Scientist: Which surface of the target does this nanobody cover? The target is the phosphocarrier protein HPr, from the Terrabacteria group.

Its sequence is: MHTQKLTVVNPTGLHARPAAEFCKIAGTYQSKISLKRLGENEKEGNGKSVIAVMAMGLPKGCEIEISAEGEDEYAAVEALAELVRGGFGEI

The starting nanobody is: QVQLQESGGGLVQPGGSLRLSCAASGFTFIDISDSWVRQAPEKGLEWVSTIFVRRGHTYYKDSVKGRFTVSRDNAKNTLYLQMNSLKPEDAAQYYCARYVRVRTSGGYRVPALRGQGTQVTVSS

The two are predicted to dock like this:
Amino acid sequence: MHTQKLTVVNPTGLHARPAAEFCKIAGTYQSKISLKRLGENEKEGNGKSVIAVMAMGLPKGCEIEISAEGEDEYAAVEALAELVRGGFGEI
Amino acid sequence: QVQLQESGGGLVQPGGSLRLSCAASGFTFIDISDSWVRQAPEKGLEWVSTIFVRRGHTYYKDSVKGRFTVSRDNAKNTLYLQMNSLKPEDAAQYYCARYVRVRTSGGYRVPALRGQGTQVTVSS
Repeated sequence: MHTQKLTVVNPTGLHARPAAEFCKIAGTYQSKISLKRLGENEKEGNGKSVIAVMAMGLPKGCEIEISAEGEDEYAAVEALAELVRGGFGEI
Repeated sequence: QVQLQESGGGLVQPGGSLRLSCAASGFTFIDISDSWVRQAPEKGLEWVSTIFVRRGHTYYKDSVKGRFTVSRDNAKNTLYLQMNSLKPEDAAQYYCARYVRVRTSGGYRVPALRGQGTQVTVSS
């Protein structure tokens, strides 16, 4: 299992189009992928499910943890981390 | 519109080599990550390799490490997979999957793109 901590930097957060793009890319990897919202209101959800991700409440400024377990876990985490750091084309 | 075209597949004997290419056309874009995936008959889609464009990190499925090399030619915006020491179990339809930053009227989008594939057949 490979894990990386990040801060959401885009204005929309992981909602609407950014959430859909995150989950679409996550779904191309074979690894099991999870997202965790860190802090006082910790939540964890399936990183391949748009409904689960949107339900977690991941606005700009929140800290998250991306985890993947599988043969492609390093590639999956790096790809998703680059999407989050890049702000989904919003910055 | 962006189009991806895989090429370089064919029939090869066990132990042989092939070099797959994935060319992009339609407009200029910046890749985030580029992957090769494959699908054999009666099997699901299987991840093979990924390269990250800016940092150059490469990752391989364990069964192809040391035999396959993923690379890019940034000037030609073309992704490659050099496949050496091919085995019958490598026979599959090979696809490139590219995550790119594409300019739109409202800013940038990050679509996941995949071509139609190229067939690799390994038989004696």

Colleague: It covers a mostly helical face. On HPr, the acidic Glu71, Glu78 and Glu82 lie among the nonpolar Ala75, Ala79 and Leu83, with Ile25 and Thr28 on a neighbouring helix. All three of the nanobody's CDR loops take part, as does its framework, and numbering runs sequentially along each chain. Every structure and binding effect we discuss is computed rather than measured.

Scientist: Call the best design so far the parent. What does F52V do? In CDR2, Phe52 rests against the target's Ala75, Glu78, Ala79 and Glu82.

Colleague: Predicted affinity is about the same, so the parent stays. Valine loses Ala75 but keeps the other contacts, and the binder's Arg54 gains a salt bridge to target Glu82. A smaller hydrophobic group seems adequate, perhaps helped by that bridge.

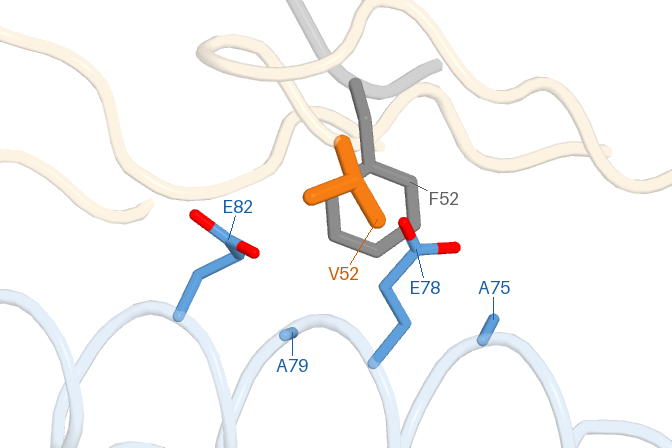
F52V beside target Ala75, Glu78, Ala79 and Glu82, with the old side chain gray, the new one orange and target residues blue. Dashes in these pictures mark polar contacts in a single prediction; the text counts only contacts that most of the models share.

Scientist: And S33T in CDR1, where serine only grazes the target's Tyr29 and Ala79?

Colleague: The predicted effect is strongly negative. The mutant has no reliable placement on HPr, so its contacts can't be read. Threonine's extra methyl group may crowd a spot that fits only a small residue.

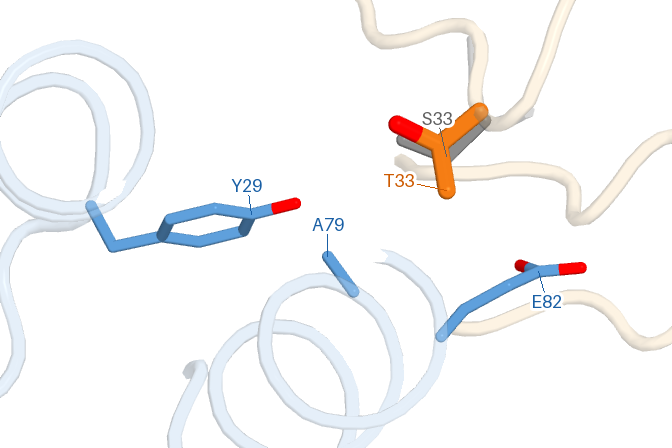
S33T with target Tyr29, Ala79 and Glu82.

Scientist: Tyr59 in CDR2 lies against target Tyr74, Ala75 and Glu78, and hydrogen-bonds to that glutamate. How does Y59I fare?

Colleague: Predicted affinity is lower, and the binding arrangement is uncertain. Isoleucine is hydrophobic but has neither the flat ring nor the hydroxyl, which probably both suit this patch.

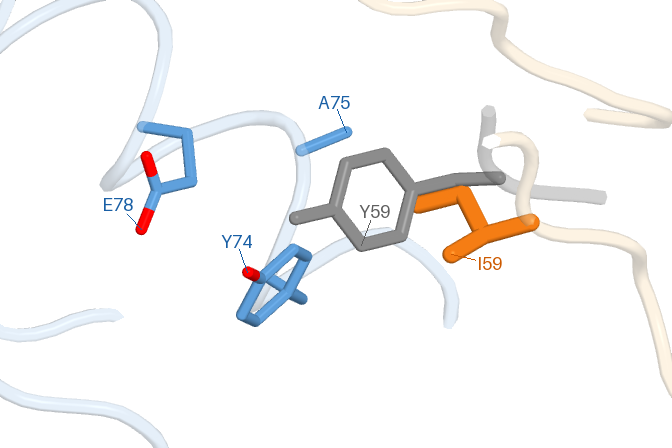
Y59I with target Tyr74, Ala75 and Glu78.

Scientist: What about F52P, replacing the ring that covers target Ala75, Glu78, Ala79 and Glu82?

Colleague: This mutant has much lower predicted affinity and no trustworthy pose. Since valine is tolerated, losing the ring is unlikely to be the whole cause. Proline restricts the backbone and removes its amide hydrogen, which could distort CDR2.

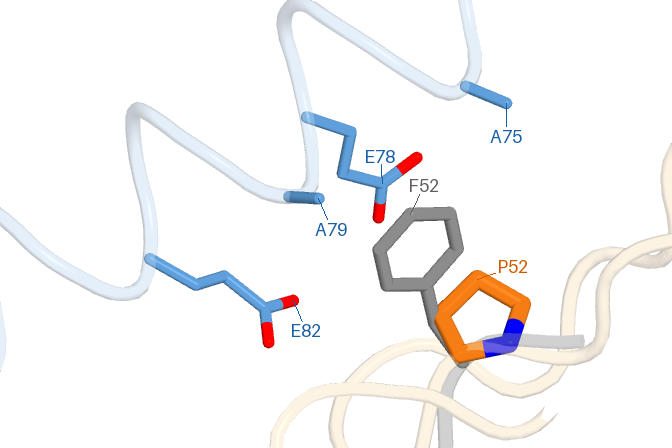
F52P laid onto the parent's pose, with target Ala75, Glu78, Ala79 and Glu82.

Scientist: Suppose F52N comes with R109Y. Phe52 covers that same patch, while Arg109 in CDR3 just brushes target Arg17 and Glu21.

Colleague: Together they have a large negative predicted effect, and the complex can't be modelled with confidence. A polar asparagine may sit poorly over the target's alanines, but either substitution could be responsible.

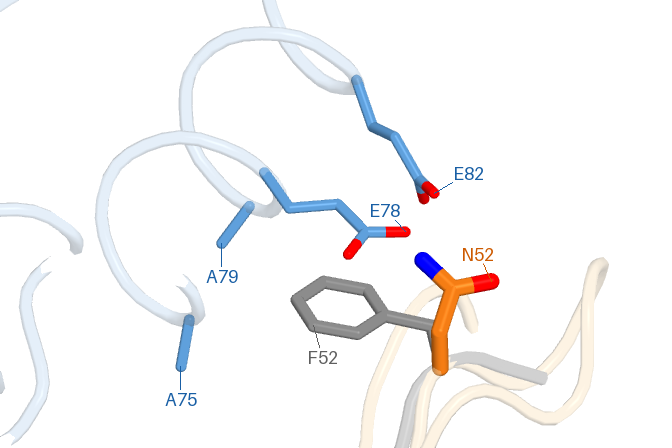
F52N laid onto the parent's pose, with target Ala75, Glu78, Ala79 and Glu82.

Scientist: How about Y99L with A112V, both in CDR3? Tyr99 contacts target Ile25 and Thr28, with a hydrogen bond to the latter, and Ala112 lightly touches target Lys24 and Ile25.

Colleague: Predicted affinity is much higher, and this mutant becomes the parent. Leu99 keeps only the Ile25 contact, Val112 skims Ile25 and Thr28, and the binder's Tyr108 gains a hydrogen bond to the backbone of target Gly86. Compact aliphatic groups may let CDR3 settle better around Ile25, though neither substitution can be credited alone.

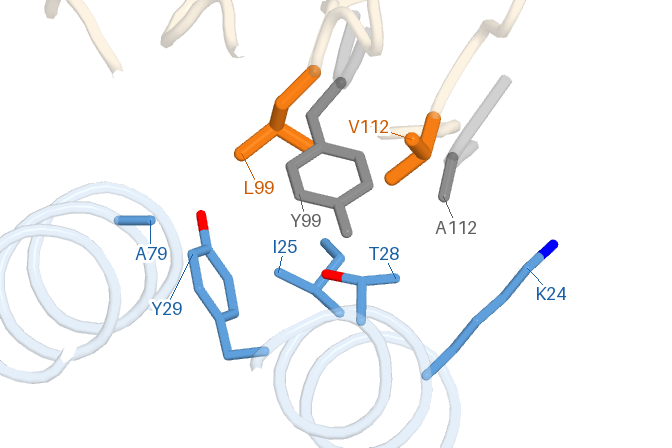
Y99L and A112V with target Lys24, Ile25, Thr28, Tyr29 and Ala79.

Scientist: His57 in CDR2 leans on target Glu78 and hydrogen-bonds to it. What happens with H57P?

Colleague: The predicted effect is negative, and large. Proline makes no lasting contact with HPr, and the binder's Tyr59 also loses its hydrogen bond to Glu78. That suggests the disturbance spreads beyond the missing histidine side chain.

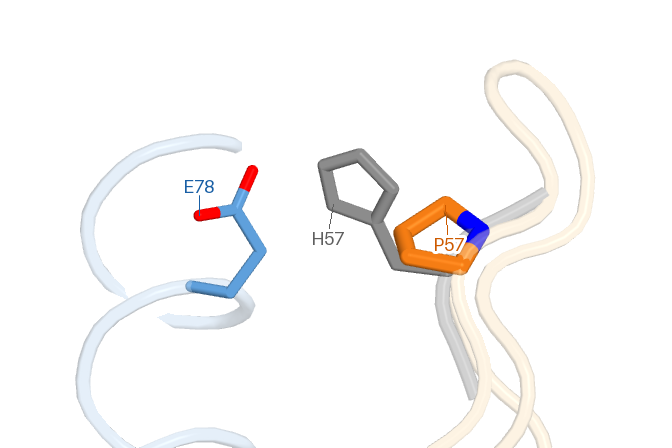
H57P with target Glu78.

Scientist: And R109Q? In the current parent, Arg109 lies against target Arg17, although both are positively charged.

Colleague: Predicted affinity is far lower. Glutamine only just reaches target Glu21, and the binder's Tyr108 loses its hydrogen bond to target Gly86. Arginines can stack despite their charges, so the packing may be worth more than the repulsion costs.

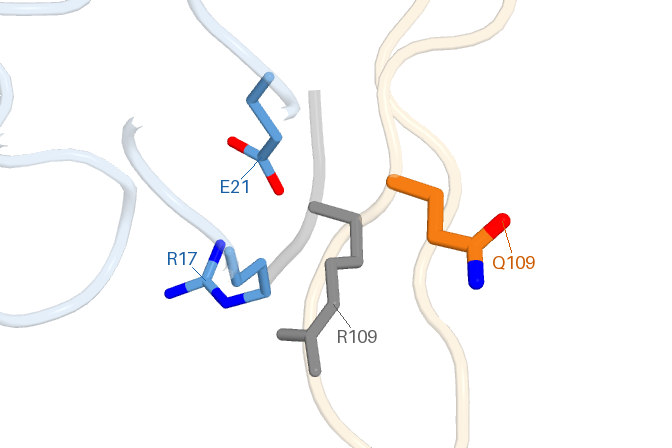
R109Q with target Arg17 and Glu21.

Scientist: Arg55 in CDR2 makes only glancing contact with target Glu78. What does R55T do?

Colleague: Its predicted effect is positive, so it joins the parent. Thr55 hydrogen-bonds to Glu78, and the binder's Arg54 now lies against the like-charged target Arg85, while framework Leu45 loses its backbone hydrogen bond to target Gln30. A short, well-placed donor apparently serves Glu78 better than a long, flexible cation.

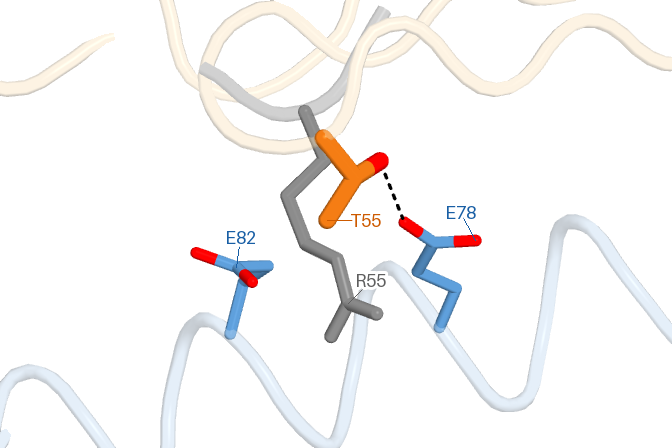
R55T with target Glu78 and Glu82.

Scientist: Take S33I with V110F. Ser33 grazes target Tyr29 and Ala79, and Val110 in CDR3 sits against target Leu83.

Colleague: The pair gives much lower predicted affinity, with no dependable pose. Both substitutions add bulk, so crowding is plausible. That would agree with S33T, but the phenylalanine's share can't be separated out.

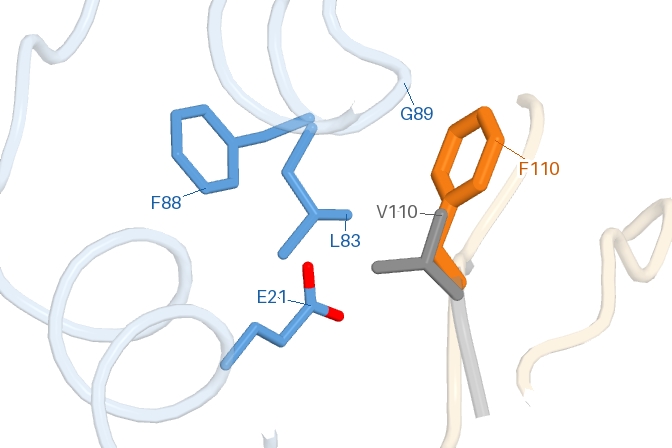
V110F with target Glu21, Leu83, Phe88 and Gly89.

Scientist: What of I32N with V110K? Ile32 in CDR1 rests on target Glu82, and Val110 on target Leu83.

Colleague: Their combined predicted effect is strongly negative. Asn32 hardly touches target Ala79 and Glu82, and Lys110 leaves Leu83 to brush target Glu21 and Ile25. The binder's Arg54 and Arg109 also lose their packing against target Arg85 and Arg17, respectively. Trading hydrophobic groups for polar ones seems to loosen the interface, though the blame can't be divided.

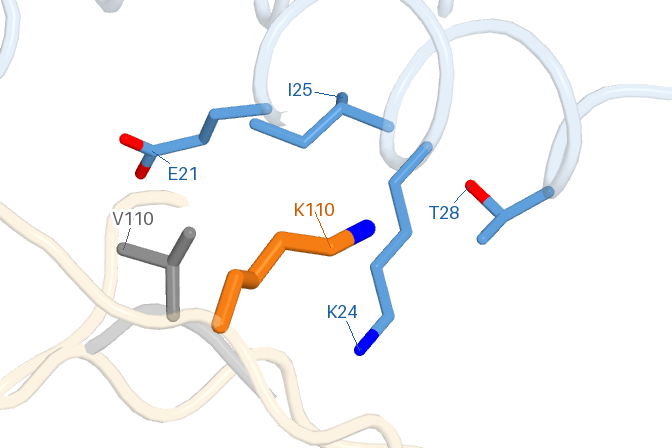
V110K with target Glu21, Lys24, Ile25 and Thr28, with the parent laid onto the mutant's pose.

Scientist: Pro111 in CDR3 has no persistent contact with HPr. How does P111L come out?

Colleague: Predicted affinity is higher, and the substitution is carried forward. Leucine makes no persistent contact either, so the contacts don't explain the result. A change in the loop's preferred shape is one possibility.

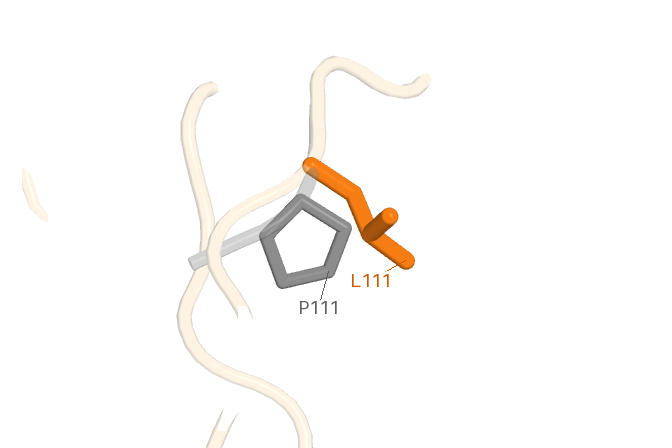
P111L, with no target residue near enough to draw.

Scientist: Y59G removes the side chain that spans target Tyr74, Ala75 and Glu78 and hydrogen-bonds to the glutamate. What follows?

Colleague: Predicted affinity is much lower, and no convincing pose emerges. Glycine offers no side chain for packing and makes the backbone more flexible. Taken with Y59I, this suggests the site favors tyrosine's combination of ring and hydroxyl.

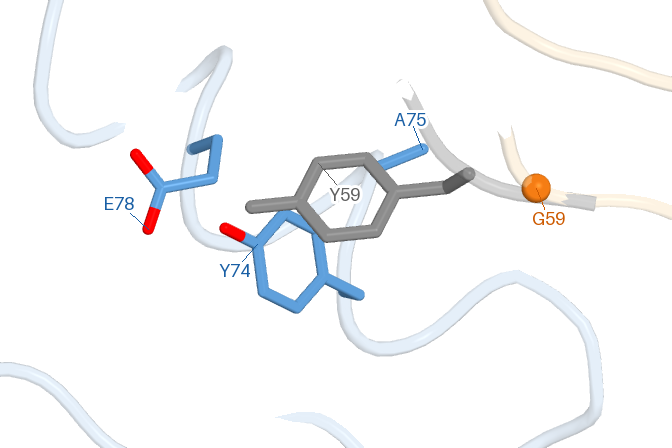
Y59G with target Tyr74, Ala75 and Glu78.

Scientist: Consider R54D with H57N. Arg54 forms a salt bridge with target Glu82 and lies against target Arg85, while His57 packs and hydrogen-bonds with target Glu78.

Colleague: The predicted effect is heavily negative. Asn57 keeps the hydrogen bond but not the packing, and Asp54 puts a negative charge beside Glu82. Turning attraction into repulsion is a likely cost, although the histidine's loss may also contribute.

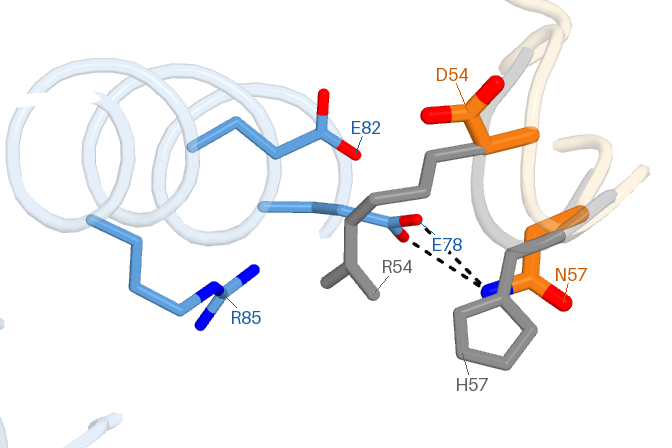
R54D and H57N with target Glu78, Glu82 and Arg85.

Scientist: And R54W alone, replacing the arginine that meets target Glu82 and Arg85?

Colleague: Here too predicted affinity is far lower. Tryptophan finds no stable contact with HPr. As it adds no negative charge, losing the arginine's salt bridge and packing may be costly enough in itself.

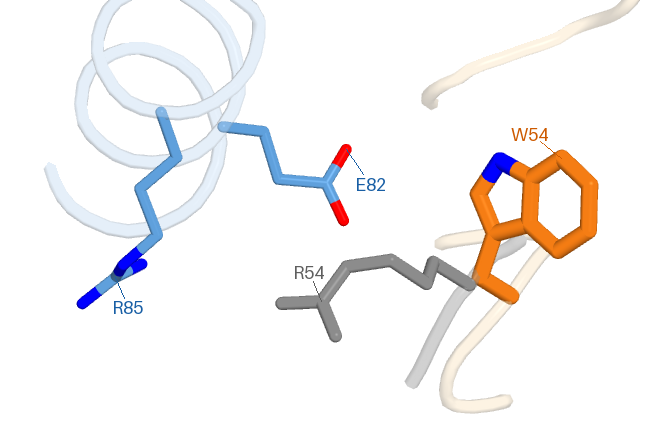
R54W with target Glu82 and Arg85.

Scientist: What does I32Y do, where isoleucine rests on target Glu82?

Colleague: It has a negative predicted effect. Tyrosine only skims target Glu82 and Leu83 despite being larger. The branched aliphatic chain probably fits against the glutamate better than a rigid ring does.

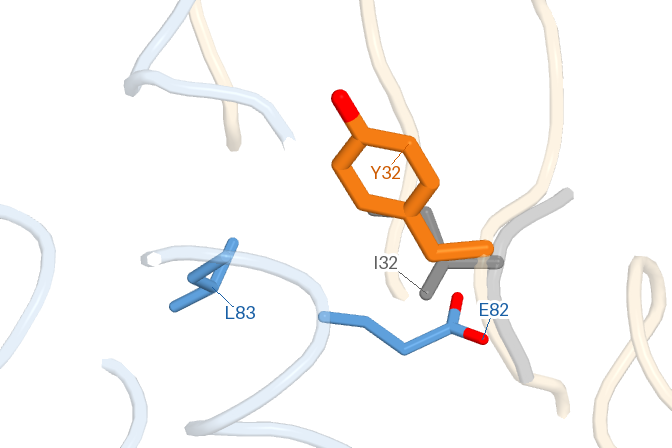
I32Y with target Glu82 and Leu83.

Scientist: The parent's Leu99 contacts target Ile25. How about L99W?

Colleague: Predicted affinity is much lower. Tryptophan reaches target Ile25, Ala79, Glu82 and Leu83, but the binder's Tyr108 loses contact with target Gly89. The bulky ring may push the rest of CDR3 out of place, so touching more residues need not mean a better fit.

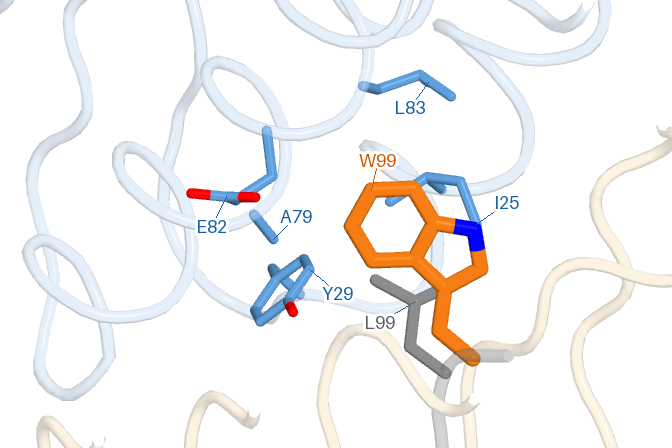
L99W with target Ile25, Tyr29, Ala79, Glu82 and Leu83.

Scientist: Which design ranks highest overall?

Colleague: The one carrying R55T, Y99L, P111L and A112V. Its predicted affinity is much higher than the starting nanobody's, and its interface is modelled with confidence.

Its sequence is: QVQLQESGGGLVQPGGSLRLSCAASGFTFIDISDSWVRQAPEKGLEWVSTIFVRTGHTYYKDSVKGRFTVSRDNAKNTLYLQMNSLKPEDAAQYYCARLVRVRTSGGYRVLVLRGQGTQVTVSS

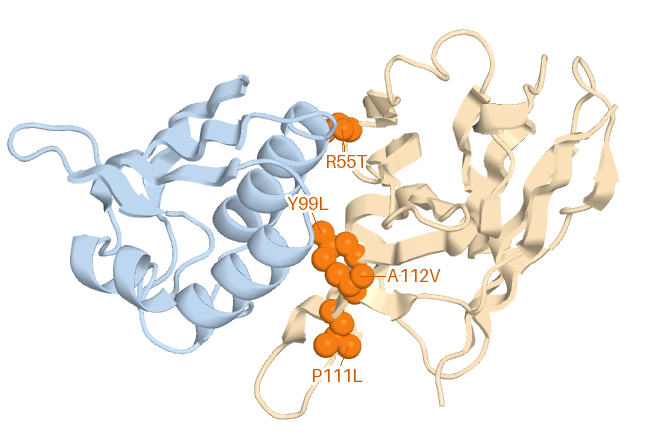
The final complex, with HPr pale blue, the nanobody pale orange and side chains that differ from the start as orange spheres.

Scientist: So what does this target want from a binder?

Colleague: Along HPr's acidic helix, the predictions favor hydrogen-bond donors around Glu78, supplied by the binder's Thr55, His57 and Tyr59, and an arginine at binder position 54 to pair with target Glu82. Binder position 52 suits a hydrophobic side chain, either phenylalanine or valine, and position 32 suits isoleucine. In the framework, Trp47 and Lys61 meet target Glu71, though no mutant tests them.

In CDR3, the predictions favor moderate aliphatic groups, Leu99 and Val110, over the target's Ile25 and Leu83 patch, along with Arg109 against target Arg17. They also favor the binder's Leu111, for reasons the contacts leave open, while its Val112 is supported only in company with Leu99.

They argue against extra bulk at binder position 33, proline at 52 or 57, tyrosine at 32, tryptophan at 54 or 99, and stripping the ring from 59. Less certainly, because the substitutions come in pairs, they disfavor polar residues at the hydrophobic contacts and an acidic side chain facing target Glu82.